# Mutating a nanobody against the pseudopilin GspG

The target was GspG, the major pseudopilin of the type II secretion system in Gammaproteobacteria.

Target sequence: LASLVVPNLLGSKEKADRQKAISDIVALENALDMYRLDNGRYPTTEQGLEALIQQPANMADSRNYRTGGYIKRLPKDPWGNDYQYLSPGE

Starting nanobody, numbered sequentially rather than by an antibody scheme: EVQLVESGGGQVETGGSLRLSCQASGSAKNIPLNAWFRQRPGKEREFVATITESGFVTTYGSSVKGRFTISRDNAKSTVYLQMNSLKPEDTAVYYCYAYDRESDSWGQGTQVTVSS

All structures and binding effects described here were computed, and none was measured.

1. The first mutant changed binder Val57 to Ser, in CDR2, and was predicted to bind far more weakly. Valine had packed against target Tyr83, whereas the serine mutant could not be placed on the target with confidence. The site probably needed a nonpolar side chain. The starting sequence remained the working design, the best so far and the basis for the next mutant.

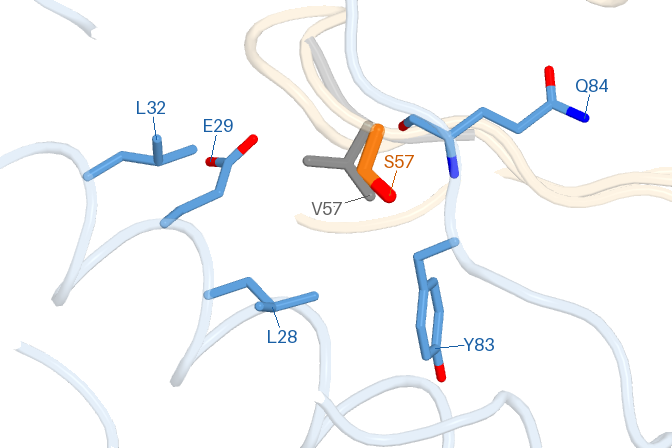
Val57 to Ser, laid onto the earlier pose near target Leu28, Leu32 and Tyr83, with the old side chain gray, the new one orange and target residues blue. The close-ups each come from a single predicted structure, whose polar contacts are dashed; a bond that most other predictions lack is treated as absent in the text.

2. With Leu33 to Asn in CDR1, the target was expected to be held about equally tightly. Leucine had rested on the target's helical Ala21, Ile22 and Ile25. Asparagine made no lasting contact, and binder Trp106 also left target Arg18. The contacts did not explain why these losses were tolerated. Leu33 stayed.

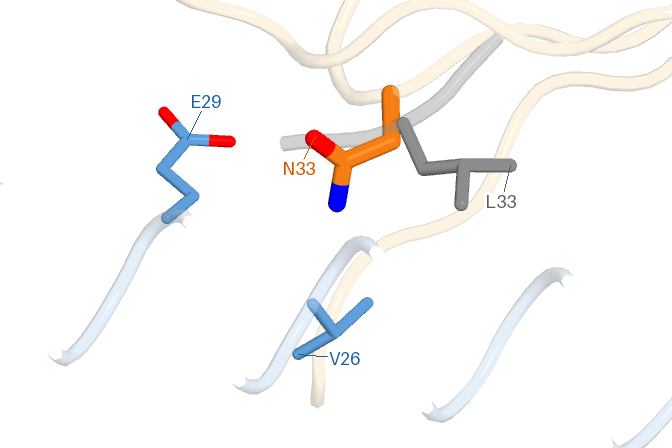
Leu33 to Asn near target Val26 and Glu29, with the old binder laid onto the new pose.

3. For Tyr97 to His in CDR3, the predicted outlook was neutral. Histidine, also a polar aromatic, reproduced tyrosine's hydrogen bond and packing with target Arg18, which may have sufficed although binder Trp106 again lost that arginine. Tyr97 was retained.

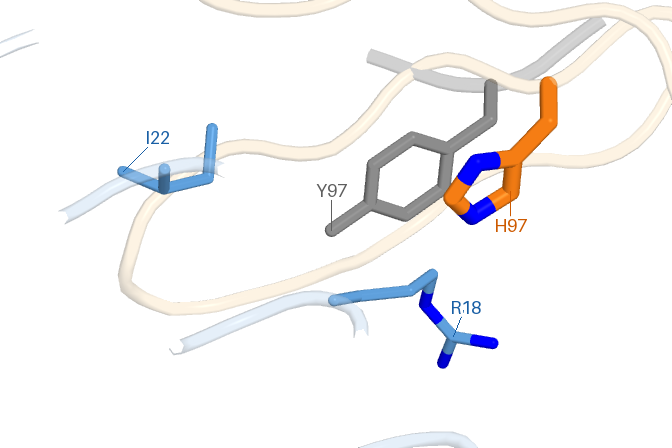
Tyr97 to His beside target Arg18 and Ile22.

4. Val57 to Ile in CDR2, together with Asp104 to Glu in CDR3, favored binding in the model. Isoleucine kept the contact with target Tyr83 and reached the helical Leu28 and Leu32, while glutamate preserved the salt bridge to target Arg18. Fuller hydrophobic packing was a plausible cause, though this mutant alone could not separate the mutations. Both entered the working design.

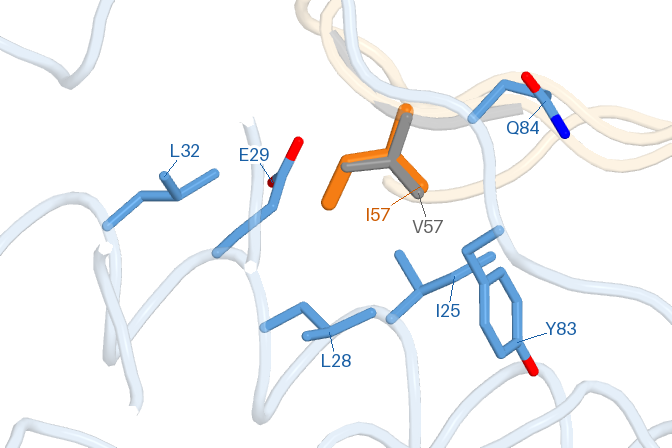
Val57 to Ile among target Leu28, Leu32 and Tyr83.

5. With Thr52 to Ser in CDR2, the binder was predicted to outbind the working design by a wide margin. Serine kept the hydrogen bond and packing with target Glu29 but gave up target Ile25, and binder Leu33 picked up target Ala21. Removing a methyl group may have eased crowding against the helix while sparing the useful hydroxyl. Ser52 was carried forward.

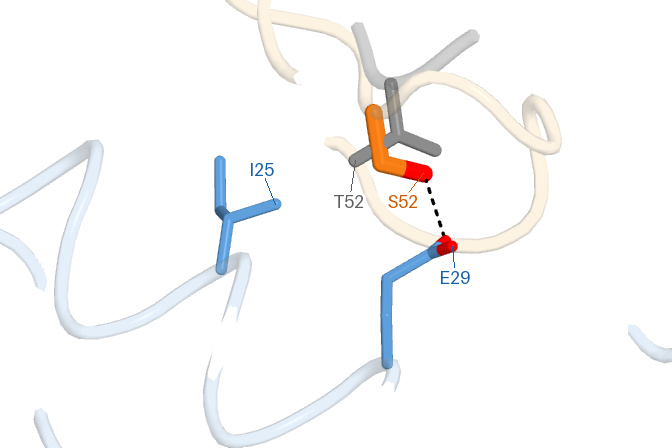
Thr52 to Ser beside target Ile25 and Glu29.

6. Reverting Glu104 to Asp was neutral for predicted affinity. Either acid formed the salt bridge with target Arg18, so side-chain length seemed unimportant. This suggested that Ile57 had supplied the gain in mutant 4. Glu104 remained.

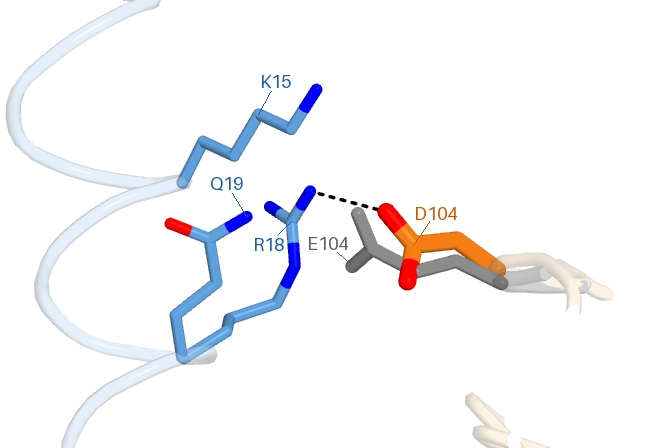
Glu104 to Asp near target Lys15, Arg18 and Gln19.

7. All told, the mutant pairing Leu33 to Val with Thr58 to Ser was predicted to bind about the same. Valine lost target Ala21 but still touched Ile22 and Ile25. Position 58, in CDR2, hydrogen-bonded to target Gln84 backbone to backbone, which serine could do equally well. Binder Ile57 also reached target Leu49. Neither mutation was kept.

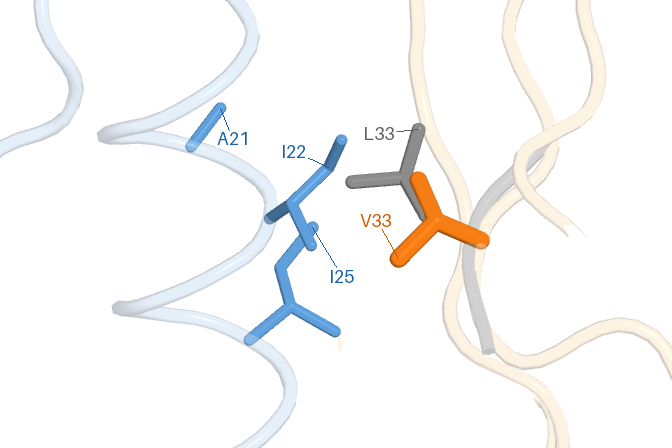
Leu33 to Val facing target Ala21, Ile22 and Ile25.

8. With Ser52 to His, Thr59 to Arg and Glu104 to Ser, the target was expected to be held far more weakly. The original residues had made polar contacts with target Glu29, with Asp77 and the Asp82 backbone, and with Arg18, respectively. No reliable binding arrangement emerged for the mutant, so the loss could not be traced to one mutation. All were discarded.

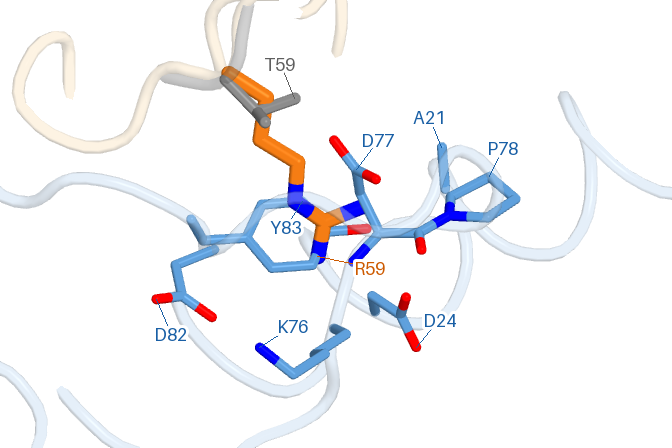
Thr59 to Arg, laid onto the earlier pose near target Asp77, Asp82 and Tyr83.

9. For Tyr99 to Leu in CDR3, the predicted outlook was negative. Leucine still packed on target Ile22, and binder Tyr97 gained a hydrogen bond to Arg18. However, binder Leu33 lost target Ala21 and Ile25, and Ser52 lost its packing on Glu29. The aromatic ring may have helped seat its neighbors along the helix. Tyr99 stayed.

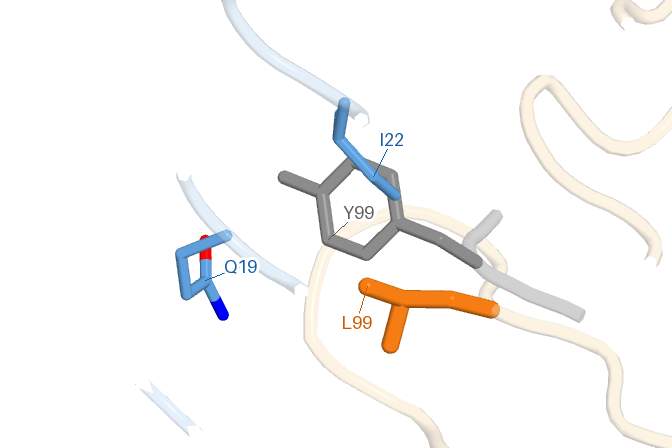
Tyr99 to Leu near target Gln19 and Ile22.

10. Ser52 to Tyr, Ile57 to Phe and Thr59 to Asn, all in CDR2, strongly disfavored binding in the model. The old residues had engaged target Glu29, the patch around Leu28 and Leu32, and Asp77, respectively. The mutant's placement was too uncertain to assign new contacts. The added rings may have overfilled a close-fitting surface, but no mutation was isolated, and none was kept.

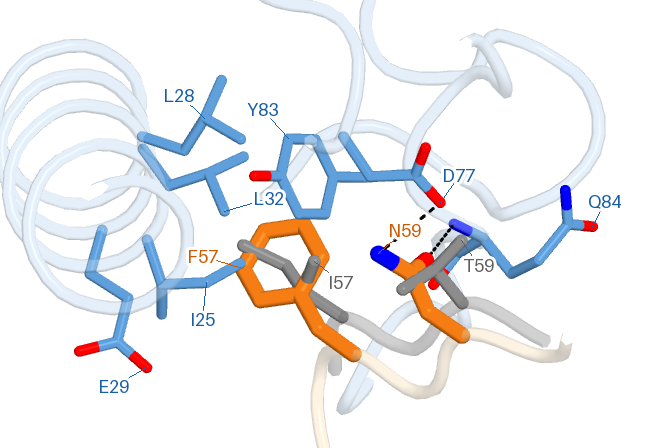
Ile57 to Phe and Thr59 to Asn near target Leu28, Leu32, Asp77 and Tyr83.

11. With Ser52 to Tyr and Phe56 to Ile in CDR2, the binder was predicted to fall far short of the working design. Tyrosine traded the hydrogen bond to target Glu29 for packing on Ile25 and Tyr83. Isoleucine kept the backbone bond to target Leu86 and the contact with Pro88, but lost Tyr42 and Tyr85. The binder shifted, and its Arg45 lost a salt bridge to target Glu14. Either mutation could have contributed, and both were dropped.

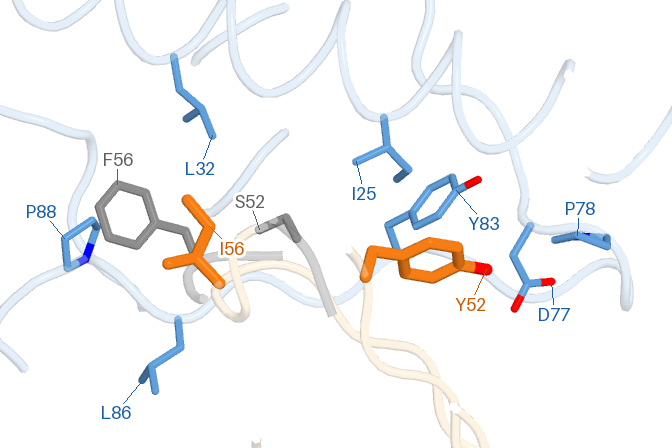
Phe56 to Ile and Ser52 to Tyr near target Ile25, Tyr83, Leu86 and Pro88.

12. Ser52 to Asp reduced predicted affinity. Aspartate packed on target Ile25 and Glu29, but put a negative charge where serine had hydrogen-bonded to that glutamate. Binder Ser54 lost its own bond to Glu29 as well. Repulsion between the acids was the likely cause, and Ser52 was retained.

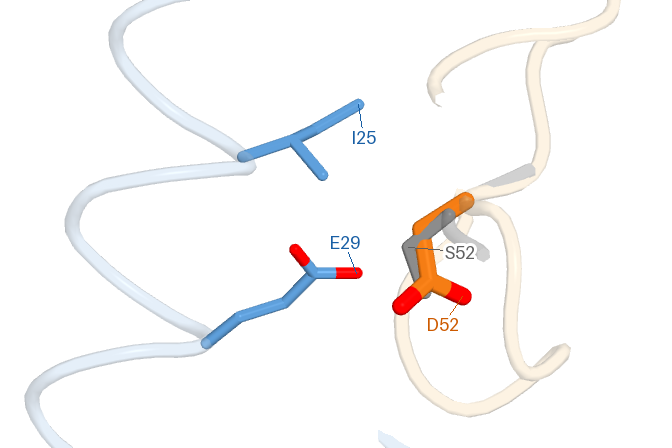
Ser52 to Asp beside target Ile25 and Glu29.

13. All told, the Leu33 to Gly mutant was predicted to bind more weakly. Leucine's packing on target Ala21, Ile22 and Ile25 disappeared, although binder Tyr97 gained a hydrogen bond to Arg18. Asparagine had lost the same packing without penalty in an earlier background, so glycine may also have loosened CDR1 or left a larger void. Leu33 stayed.

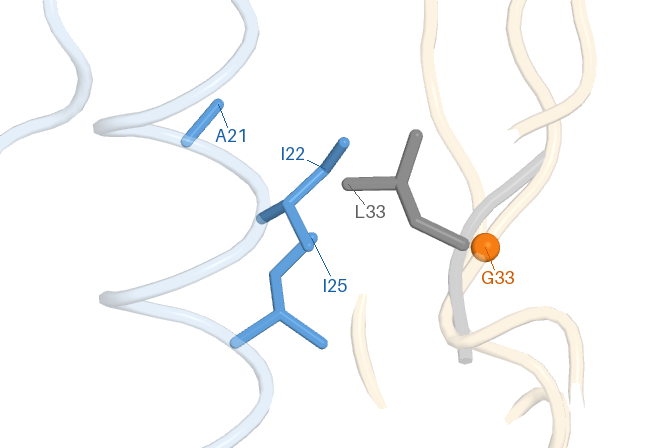
Leu33 to Gly facing target Ala21, Ile22 and Ile25.

14. With Pro32 to Val, Phe56 to Arg and Thr58 to Ile, the target was expected to be held more tightly. Arginine kept phenylalanine's packing on target Tyr42, Tyr85 and Pro88 and its backbone bond to Leu86, while adding salt bridges to Glu29 and Asp33. Isoleucine kept the backbone bond to target Gln84 and added packing on Leu86. Valine, like proline, only grazed the helix from CDR1. The new contacts probably outweighed small packing losses at binder Leu33 and Ser52, though individual contributions were unresolved. All three mutations joined the working design.

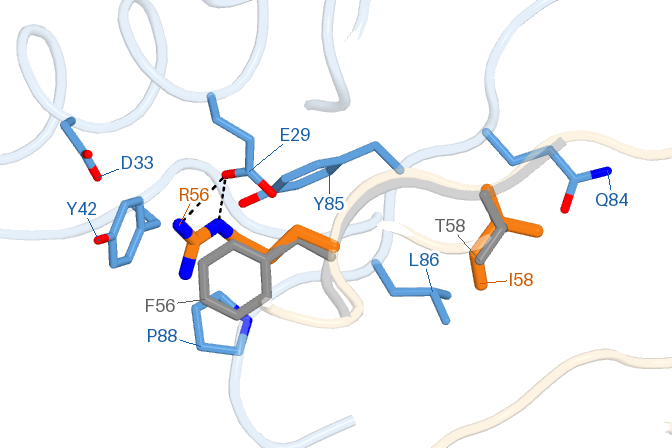
Phe56 to Arg and Thr58 to Ile near target Glu29, Asp33, Tyr42, Tyr85 and Leu86.

15. For Ser52 to Lys, Ile58 to Ser and Tyr99 to Arg, the predicted outlook was strongly negative. The replaced residues had bonded to target Glu29, packed on Leu86 and packed on Ile22, respectively, and the model found no convincing complex without them. Lysine complemented Glu29 in charge but may have been too long, although the other mutations confounded that reading. None was adopted.

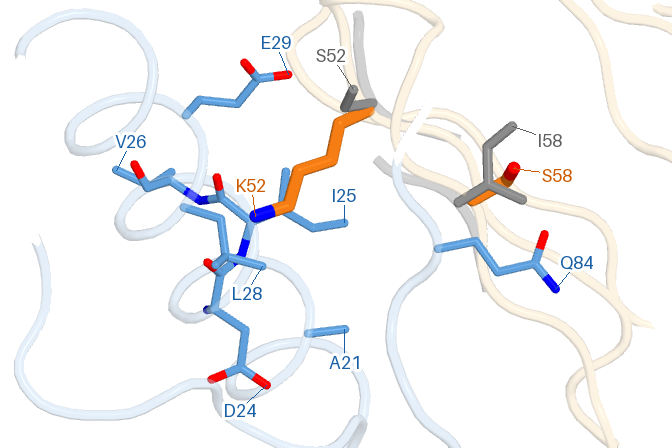
Ile58 to Ser and Ser52 to Lys, laid onto the earlier pose near target Ile25, Glu29 and Gln84.

16. Thr59 to Arg with Tyr97 to Glu disfavored binding in the model. Arginine packed on target Asp77, Pro78 and Tyr83, but lost threonine's hydrogen bonds to Asp77 and the Asp82 backbone. Glutamate replaced packing on target Arg18 with a salt bridge. Elsewhere, binder Leu33, Phe37 and Arg45 lost contacts with target Ile25, Arg18 and Glu14, respectively. The new charge pair apparently could not offset the poorer fit, and both mutations were dropped.

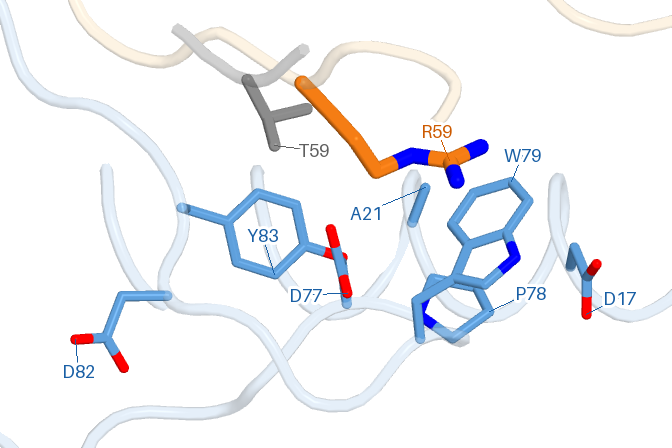
Thr59 to Arg near target Asp77, Pro78, Asp82 and Tyr83.

17. With Arg56 to Trp, the binder was predicted to underperform the working design. Tryptophan kept target Tyr42, Pro88 and the backbone bond to Leu86, but lost Tyr85 and the salt bridges to Glu29 and Asp33. Binder Ile57 also exchanged target Leu32 for Ile25. Bulk seemed a poor substitute for positive charge, and Arg56 stayed.

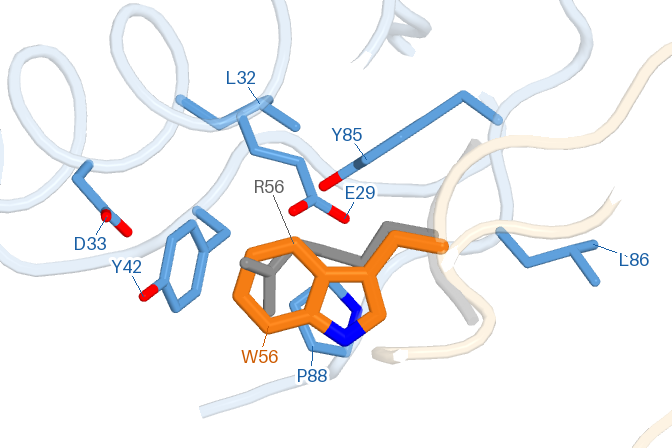
Arg56 to Trp near target Glu29, Asp33, Tyr42 and Pro88.

18. Combining Ser52 to Leu, Arg56 to His and Tyr97 to Ser sharply reduced predicted affinity. Leucine packed on target Ile25 and Glu29 but could not hydrogen-bond, histidine kept arginine's packing without its salt bridges, and serine no longer touched target Arg18. Binder Ser62 also lost a hydrogen bond to target Asn81. Stripping polar partners from Glu29 probably contributed, though the mutations were not separated. None was kept.

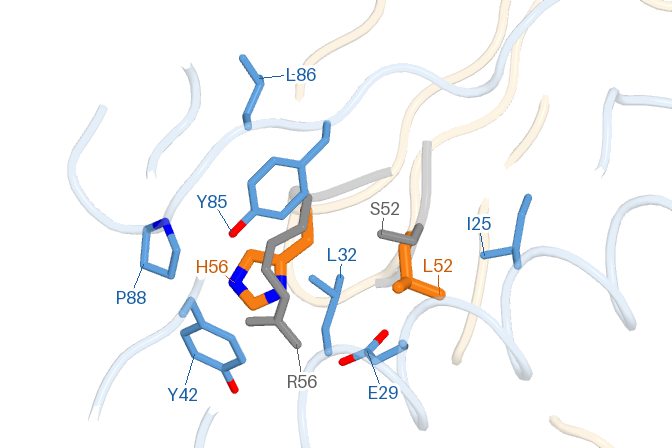
Arg56 to His and Ser52 to Leu near target Ile25, Glu29, Tyr42 and Tyr85.

19. All told, the Arg56 to Asn mutant was predicted to bind more weakly. Asparagine retained target Tyr85, Pro88 and the backbone bond to Leu86, but lost Tyr42 and the salt bridges. As with tryptophan, the result suggested that this site suited a long, positively charged side chain. Arg56 remained.

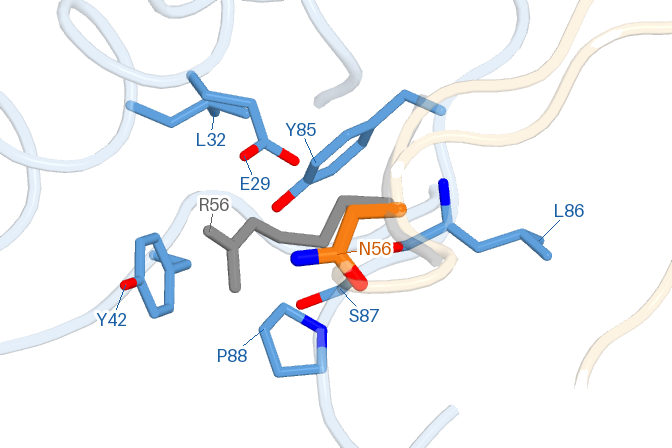
Arg56 to Asn near target Glu29, Tyr42, Tyr85 and Pro88.

The best design overall was mutant 14, which carried Pro32 to Val, Thr52 to Ser, Phe56 to Arg, Val57 to Ile, Thr58 to Ile and Asp104 to Glu. Its interface was modelled with confidence, and it was predicted to bind far better than the starting nanobody.

Final sequence: EVQLVESGGGQVETGGSLRLSCQASGSAKNIVLNAWFRQRPGKEREFVATISESGRIITYGSSVKGRFTISRDNAKSTVYLQMNSLKPEDTAVYYCYAYDRESESWGQGTQVTVSS

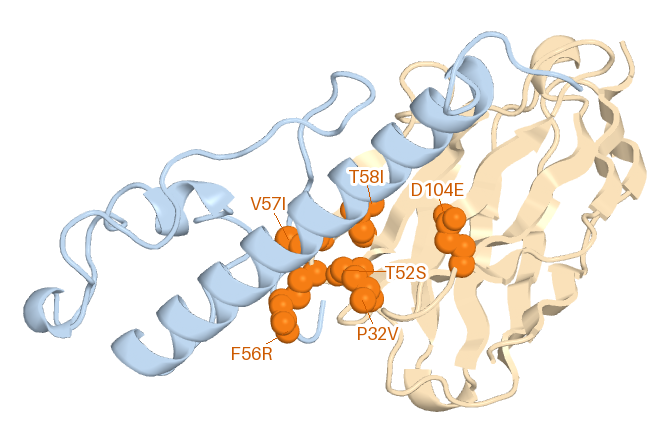
The final complex, with the target pale blue, the binder pale orange and the side chains that differ from the start as orange spheres.

The predictions favored an interface centered on the binder's CDR2. They preferred a small hydroxyl side chain at 52 for target Glu29, and arginine at 56 to reach Glu29 and Asp33 while packing on Tyr42 and Tyr85. Position 57 suited a branched hydrophobic residue against target Leu28, Leu32 and Tyr83. Position 58 paired its backbone with target Gln84, with isoleucine adding contact to Leu86, and Thr59 hydrogen-bonded to Asp77.

Outside CDR2, the predictions preferred tyrosine to leucine at 99, against target Ile22. Around target Arg18, they accepted tyrosine or histidine at 97 and either acid at 104. Position 33 tolerated leucine, valine or asparagine.

The predictions disfavored aspartate at 52, serine at 57, glycine at 33, and tryptophan or asparagine in place of Arg56. Every mutant with a large residue at 52 or a replacement for Thr59 also fared worse, so these appeared best avoided, although they were tested only alongside other mutations.